User: The target is the Velvet domain of the sexual development regulator VELC from Pyricularia oryzae: FSTSEYHLHVRQQPVAARSCGFGERDRRVIDPPPIVQMTIDDPSATPDQMQQRLRHPFSVVHCSIYNETGEEDNSAMPEDYRQQRRLMGTLVASPFVGKDENGEDGCFFCFPDLSCRTPGSFRLKFSLVVINPADMRQGLRTPIAATAMSDVLVVYNAKDFPGMQASTPLTRKLKEQGCLISIK

The starting nanobody, numbered sequentially along its chain, is: EVQLVESGGGLVQAGGSLRLFCAASGFTISRYPMSWLRQAPGKRREWVALILVNGSALYADSVKDRFTISRDNAKNTVSLQMNSLKPEDTAIYFCARNVFDKETEELVADPYWGQGTQVTVSS

Computed backbone of the complex, before any changes:
Amino acid sequence: FSTSEYHLHVRQQPVAARSCGFGERDRRVIDPPPIVQMTIDDPSATPDQMQQRLRHPFSVVHCSIYNETGEEDNSAMPEDYRQQRRLMGTLVASPFVGKDENGEDGCFFCFPDLSCRTPGSFRLKFSLVVINPADMRQGLRTPIAATAMSDVLVVYNAKDFPGMQASTPLTRKLKEQGCLISIK
Amino acid sequence: EVQLVESGGGLVQAGGSLRLFCAASGFTISRYPMSWLRQAPGKRREWVALILVNGSALYADSVKDRFTISRDNAKNTVSLQMNSLKPEDTAIYFCARNVFDKETEELVADPYWGQGTQVTVSS
């Protein structure tokens, strides 16, 4: 099941992180924090109707970690750590509707606290779920409406980590509008 | 280990109120959507309320405007305030963490269920 109506775009690519092993510290988060934008392809909608649709109260984006080619899910840790997840943090982001760095309206999903336990090269996969109360059944099951894959993210050991970068204009713009994302 | 423990249920007259609590351990609730579900005798489990990470809440039509889901991140608890209770609200209430099921590609209630807490509303 898929709807061609919804699309996801990675507006801010994850680039680098320092591996965190089994600890979690805010200086080990993926930098820059990934930011994903949802758009809706509805040629019949007026601008006001489009804004109402973008403010749909219950869209979420899930983030998972894939290998460098994007072909294989890499969420599992090695066998001796089977119950631990490789990608840590808030994996299901809520929407933030606001203006981007160019003043354009958008619906954004920010991942400000993701970290990765092990060094390596990975891609992040983002999956949009549009929650419809009328379809909610036993167990709350809602299928994916759209996906997007990030560019390669390199996770370094501490020795090789190139350091955190200053926050981007997009991050600063969303933060000033109340988005829960940190400025560096 | 992930564990959810529900409490606060009991017997109450129609029109009354109850507040349910869900204590979580083994994970940080602030990072997940959280839900309440209920199961009445002889019926299948149904969703009642969902709270997203940003605090937005969604309710089943049958409980909208009567129930309020909230979370206390400091205590790692989720609660459900139930007002204007009706006999049809009688059920065992469960809280659940919402997770993404990679096999089915769906957002689902995590199968880590506790025993739940019984709510009985008398007429």

Advisor: Every structure and binding outcome here is a computed prediction, not a measurement.

User: For the first round, evaluate mutating the binder's arginine 31 to serine.

Advisor: It is predicted to underperform the starting design, which remains the reference. In CDR1, Arg31 rests against target Gly89 and Thr90 and forms a salt bridge with target Asp113. Serine hydrogen-bonds to Thr90 but cannot replace the charge pairing, which may explain the loss.

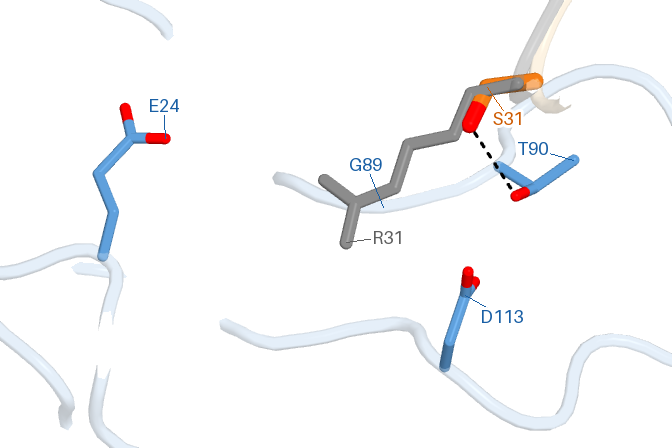
Arginine 31 to serine near target Gly89, Thr90 and Asp113, with the old side chain gray, the new orange and target residues blue. Each close-up shows one of several predicted models, with close polar atoms joined by dashes; the discussion ignores those that don't recur across predictions.

User: Is combining leucine 52 to isoleucine, phenylalanine 100 to valine and valine 108 to alanine a gain or a loss?

Advisor: A predicted loss. In CDR2, Ile52 keeps target Val60 and adds Phe58. In CDR3, Phe100 spans target His62, Ser127 and Ile144, whereas valine reaches only His62, and Ala108 merely grazes target Arg141. Shrinking these CDR3 side chains plausibly costs packing, though neither is tested alone.

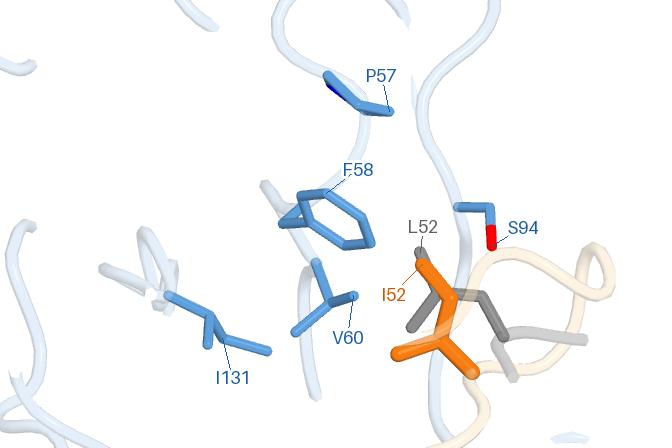
Leucine 52 to isoleucine near target Phe58 and Val60.

User: Where does a variant with serine 56 to leucine, phenylalanine 100 to asparagine and lysine 102 to asparagine land?

Advisor: Far below the reference in the predictions. Ser56 has no stable contact to lose, but the variant gives up Phe100's ring and Lys102's bonds to target Asp73 and Ser75. The binder cannot be placed reliably, so its new contacts are unknown.

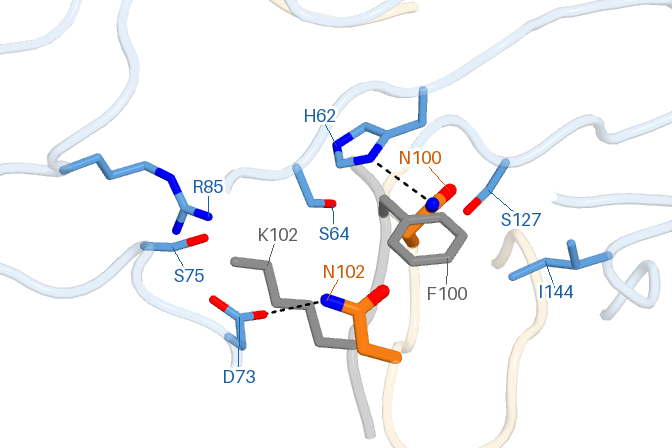
Phenylalanine 100 and lysine 102, each to asparagine, near target His62, Asp73 and Ile144.

User: Evaluate valine 53 to glutamine, leucine 58 to phenylalanine and alanine 109 to glutamine.

Advisor: The variant is expected to match the reference and is not kept. Gln53 and Gln109 hydrogen-bond to the target backbone at Val92 and Met136, respectively. Binder Leu58 covers target Phe58, Ile131, Pro133 and Met136, but its replacement retains only Phe58. The new bonds may offset that lost packing.

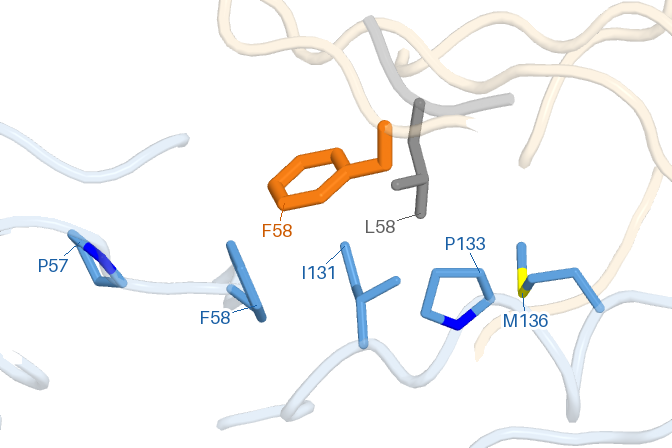
Leucine 58 to phenylalanine near target Phe58, Ile131, Pro133 and Met136.

User: Do serine 56 to arginine, lysine 102 to leucine and valine 108 to arginine bring a gain or a loss?

Advisor: Seemingly neither; a predicted wash. Arg56 reaches target Pro57 and Phe58, and Arg108 makes a backbone bond with target Leu140. Against that, Leu102 loses lysine's polar contacts, and the binder's Arg31 salt bridge and Leu107 backbone bond to target Thr142 disappear. The reference stands.

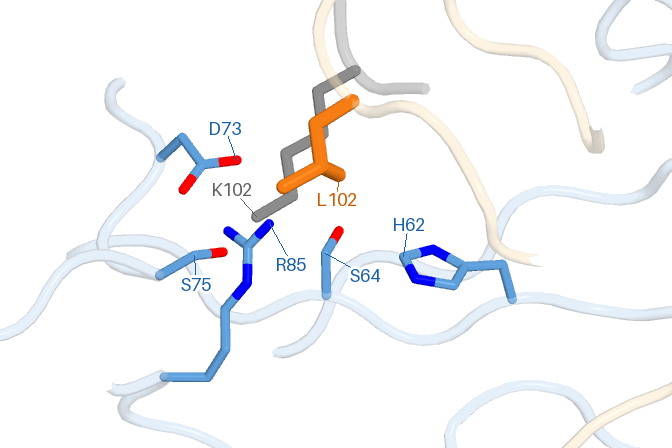
Lysine 102 to leucine near target Asp73, Ser75 and Arg85.

User: Where does asparagine 98 to tryptophan land?

Advisor: On par, as modelled, so it is set aside. Asn98 in CDR3 touches target Leu140, and tryptophan extends to Met136 as well. There seems to be room for a large ring, but no clear reward.

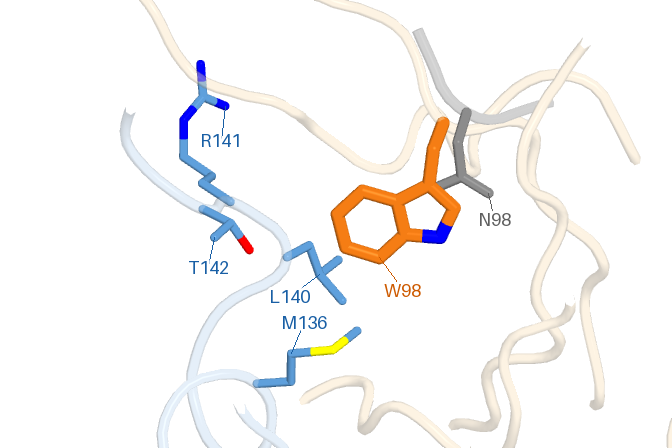
Asparagine 98 to tryptophan near target Met136 and Leu140.

User: Evaluate leucine 58 to phenylalanine alone.

Advisor: It probably underperforms the reference, though this prediction is uncertain. The ring keeps target Phe58 and Ile131 but loses the helix residues Pro133 and Met136. A branched side chain may fit this hydrophobic patch better than a flat one.

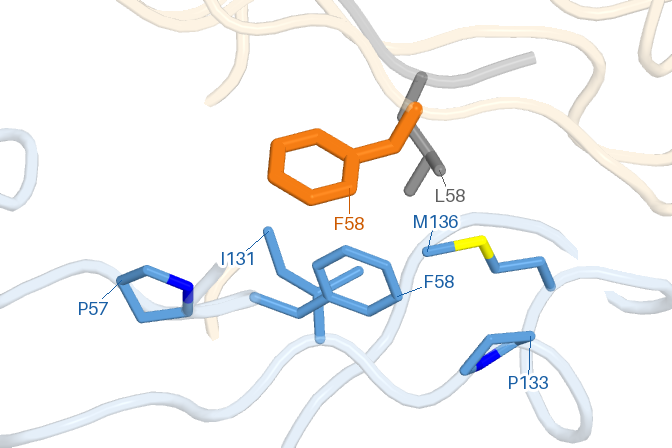
Leucine 58 to phenylalanine beside target Phe58, Ile131 and Met136.

User: Are arginine 31 to tyrosine, glutamate 105 to phenylalanine and glutamate 106 to aspartate together a gain or a loss?

Advisor: A computed loss, and the binder shifts on the target. Tyr31 hydrogen-bonds to target Arg27 but forfeits the Asp113 salt bridge. Phe105 meets target Val129 and Ile131, its backbone bond moving from Ile144 to Thr142, while Asp106 still pairs with target Arg141. No single cause can be separated out.

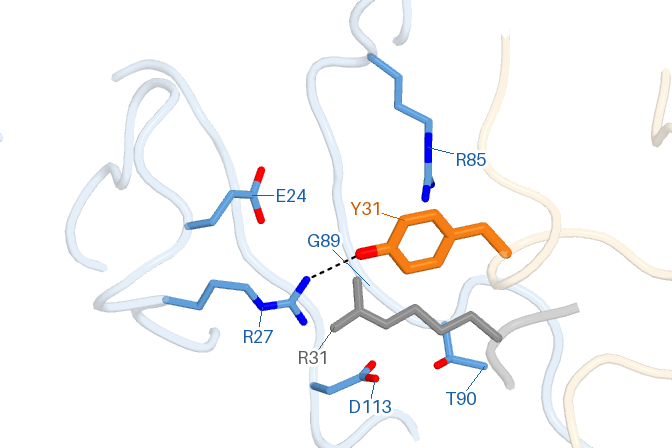
Arginine 31 to tyrosine near target Arg27, Arg85 and Asp113.

User: Where does lysine 102 to glutamate land?

Advisor: Above the reference in predicted binding, so it becomes the new reference. Lysine pairs with target Asp73; glutamate pairs with target Arg85 instead, keeps the Ser75 hydrogen bond and leans on His62. Binder Glu105 also gains a salt bridge with target Lys125. Removing a positive charge near Arg85 may help, even though glutamate sits close to the negative Asp73.

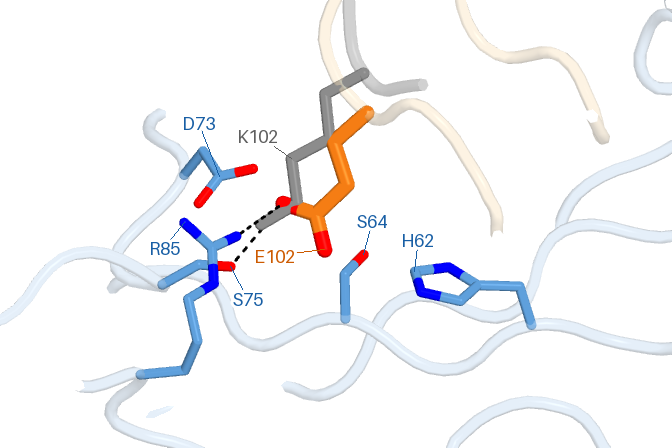
Lysine 102 to glutamate near target His62, Asp73, Ser75 and Arg85.

User: Evaluate serine 35 to isoleucine with glutamate 106 to tyrosine.

Advisor: The pair is predicted to underperform by a wide margin. Ser35 only brushes target Leu140, and isoleucine finds no lasting contact. Tyr106 lies along target Arg141, Thr142 and Pro143 as glutamate does, but without the Arg141 salt bridge. That is a plausible cause, although extra bulk at binder position 35 could also matter.

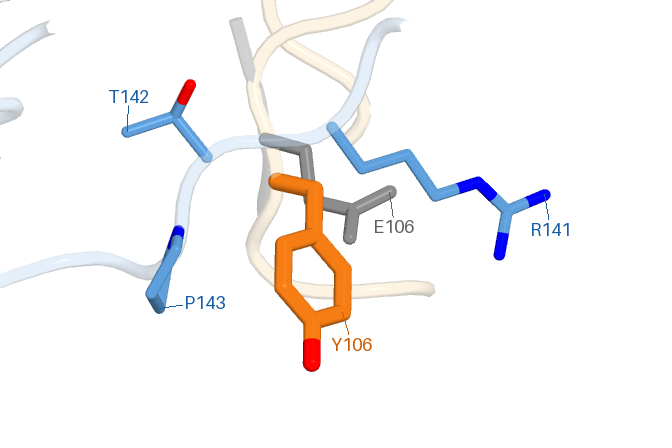
Glutamate 106 to tyrosine near target Arg141, Thr142 and Pro143.

User: Do proline 33 to methionine, asparagine 54 to valine and leucine 58 to glutamate give a gain or a loss?

Advisor: A large predicted loss. Met33 keeps target Val92 and adds Val60, but Val54 loses asparagine's hydrogen bonds with target Ser94 and Pro95. Glu58 puts a charge against target Phe58 and Pro133, nonpolar groups that poorly replace water around it. Any of these mutations could contribute.

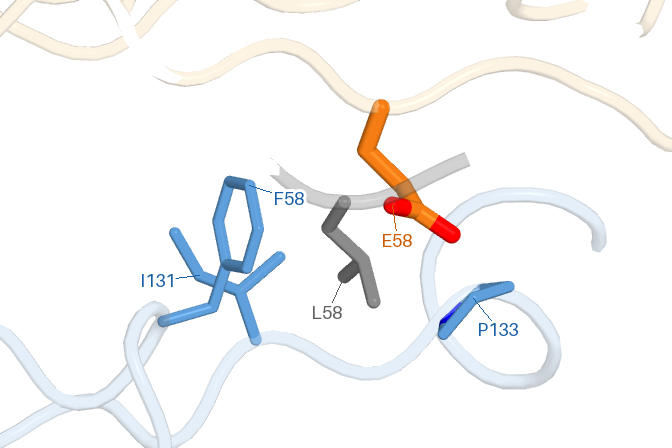
Leucine 58 to glutamate near target Phe58, Ile131 and Pro133.

User: Where does arginine 31 to asparagine with leucine 52 to tyrosine land?

Advisor: Far below the reference, by prediction, with no dependable bound arrangement to inspect. Losing the charge that pairs with target Asp113 and crowding target Val60 with a ring are only possible explanations.

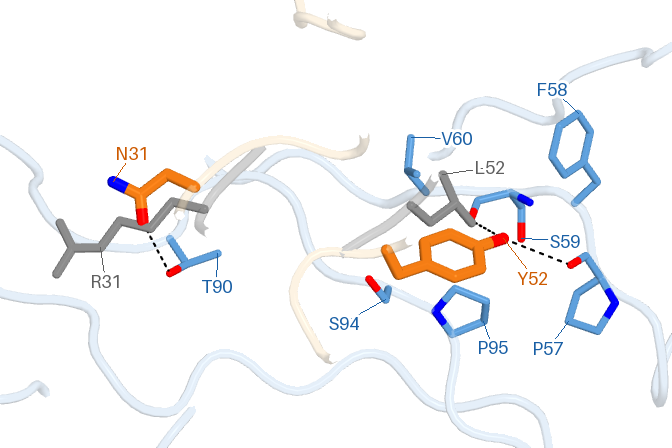
Leucine 52 to tyrosine and arginine 31 to asparagine near target Val60, Thr90 and Ser94.

User: Evaluate leucine 52 to isoleucine alone.

Advisor: It is expected to match the reference, which stays. Both isomers sit against target Val60, so either shape seems acceptable. This points toward the CDR3 mutations as the trouble in round two.

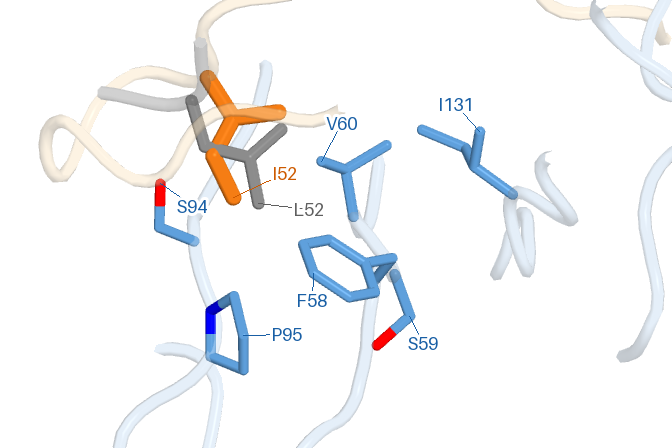
Leucine 52 to isoleucine near target Val60 and Ser94.

User: Is leucine 52 to isoleucine with glutamate 102 to leucine a gain or a loss?

Advisor: A wash in the predictions, and neither is kept. Ile52 touches target Phe58 and Val60, while Leu102 only skims glutamate's partners. The salt bridge to target Arg85 thus seems dispensable, and being rid of lysine may matter more. Leucine brings no net gain over lysine in round five, but other mutations cloud that comparison.

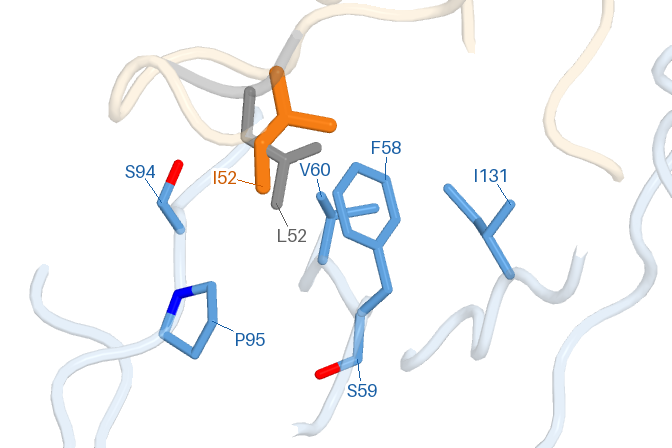
Leucine 52 to isoleucine beside target Phe58, Val60 and Ile131.

User: Where does leucine 52 to isoleucine with valine 53 to leucine land?

Advisor: Above the reference, as computed, and both mutations carry forward. Ile52 stays on target Val60, while position 53 trades a backbone hydrogen bond to target Ser94 for packing against Val92. Since Ile52 alone is neutral, the gain likely comes from leucine's longer reach to that hydrophobic strand residue.

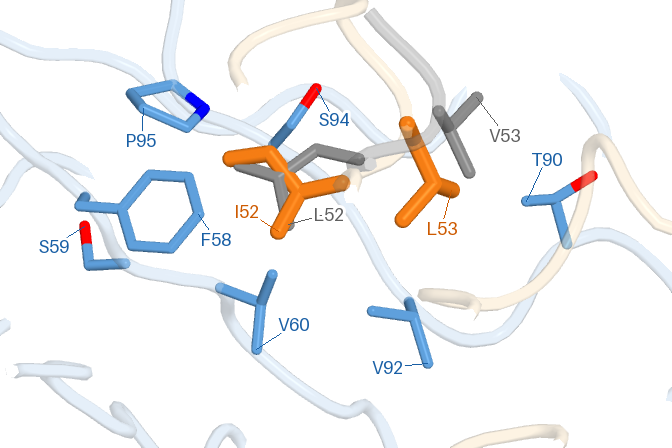
Leucine 52 to isoleucine and valine 53 to leucine near target Val60, Val92 and Ser94.

User: Evaluate asparagine 98 to valine, valine 99 to isoleucine and alanine 109 to valine.

Advisor: This variant is predicted to outperform the reference and replaces it. Beforehand, Asn98 has no persistent contact and Ala109 scarcely reaches target Leu140; now both valines nestle against that leucine. Position 99 makes no stable target contact either way. Hydrophobic cover for Leu140 is a reasonable explanation, but the credit belongs to the set.

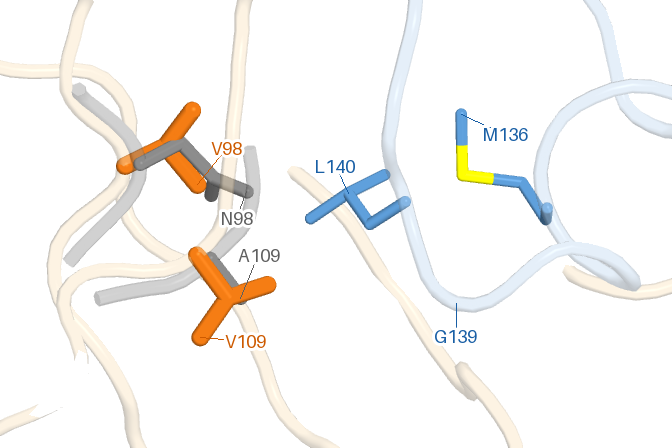
Alanine 109 and asparagine 98, each to valine, near target Met136 and Leu140.

User: Is leucine 50 to tyrosine with leucine 58 to isoleucine a gain or a loss?

Advisor: Seemingly neither, as modelled, so the reference holds. Tyr50 keeps target Phe58 and Ile131 and adds Met136, while Ile58 keeps target Phe58 and Pro133 but drops Asn132. The hydrophobic patch appears similarly covered.

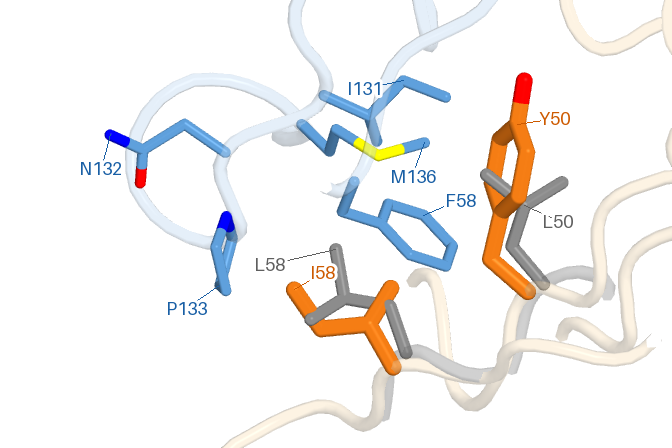
Leucine 58 to isoleucine and leucine 50 to tyrosine near target Phe58, Ile131, Pro133 and Met136.

User: Where does phenylalanine 100 to valine with valine 108 to glutamine land?

Advisor: Far below the reference in predicted binding. Val100 keeps target His62 but loses Ser127, Val129 and Ile144, whereas Gln108 stays against target Arg141 and adds a hydrogen bond. The missing ring is the likelier cause: every variant lacking it fares worse, though each carries other mutations.

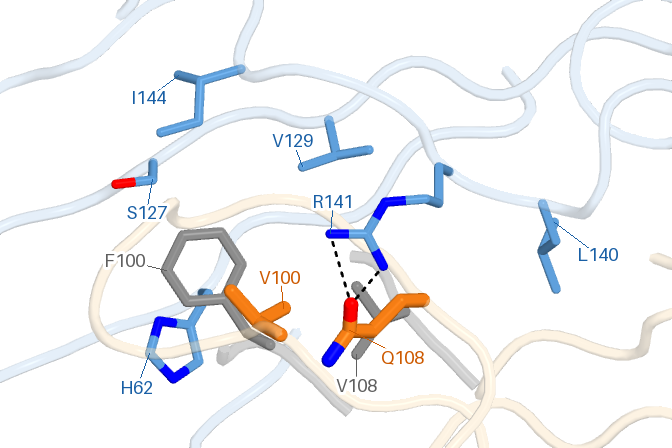
Phenylalanine 100 to valine and valine 108 to glutamine near target His62, Val129, Arg141 and Ile144.

User: Which design is best overall?

Advisor: The one combining lysine 102 to glutamate, leucine 52 to isoleucine, valine 53 to leucine, asparagine 98 to valine, valine 99 to isoleucine and alanine 109 to valine. Its interface is confidently modelled, and its predicted binding is far better than the starting design's.

Its sequence is: EVQLVESGGGLVQAGGSLRLFCAASGFTISRYPMSWLRQAPGKRREWVALIILNGSALYADSVKDRFTISRDNAKNTVSLQMNSLKPEDTAIYFCARVIFDEETEELVVDPYWGQGTQVTVSS

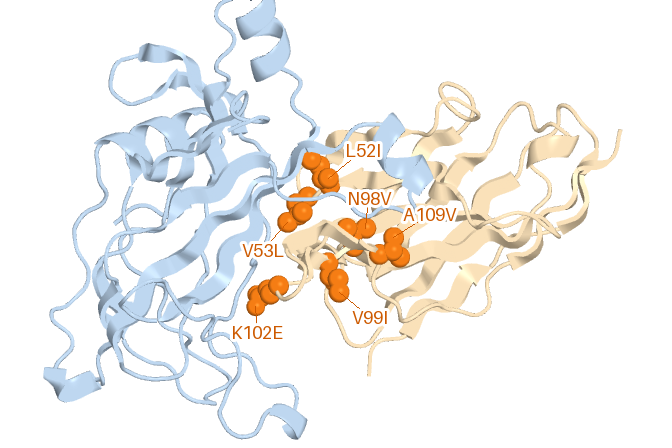
The final complex, with the target pale blue, the binder pale orange and the mutated side chains as orange spheres.

User: What does this target want from a binder?

Advisor: The predictions favor hydrophobic packing supported by a few polar anchors. In CDR2, that means aliphatic side chains at 52, 53 and 58 against target Val60, Val92 and Phe58, with binder Asn54 bonding to target Ser94 and Pro95. In CDR3, it means an aromatic ring at 100 across target His62, Ser127, Val129 and Ile144, compact nonpolar residues at 98 and 109 around target Leu140, and Leu107's backbone paired with target Thr142.

For charges, they favor binder Arg31 opposite target Asp113, binder Glu106 opposite target Arg141, and glutamate over lysine at binder position 102, where leucine also seems tolerated. They disfavor replacing Arg31 and, judging from combined mutations, shrinking Phe100, removing the acid at 106, or putting a ring at 52 or a charge at 58.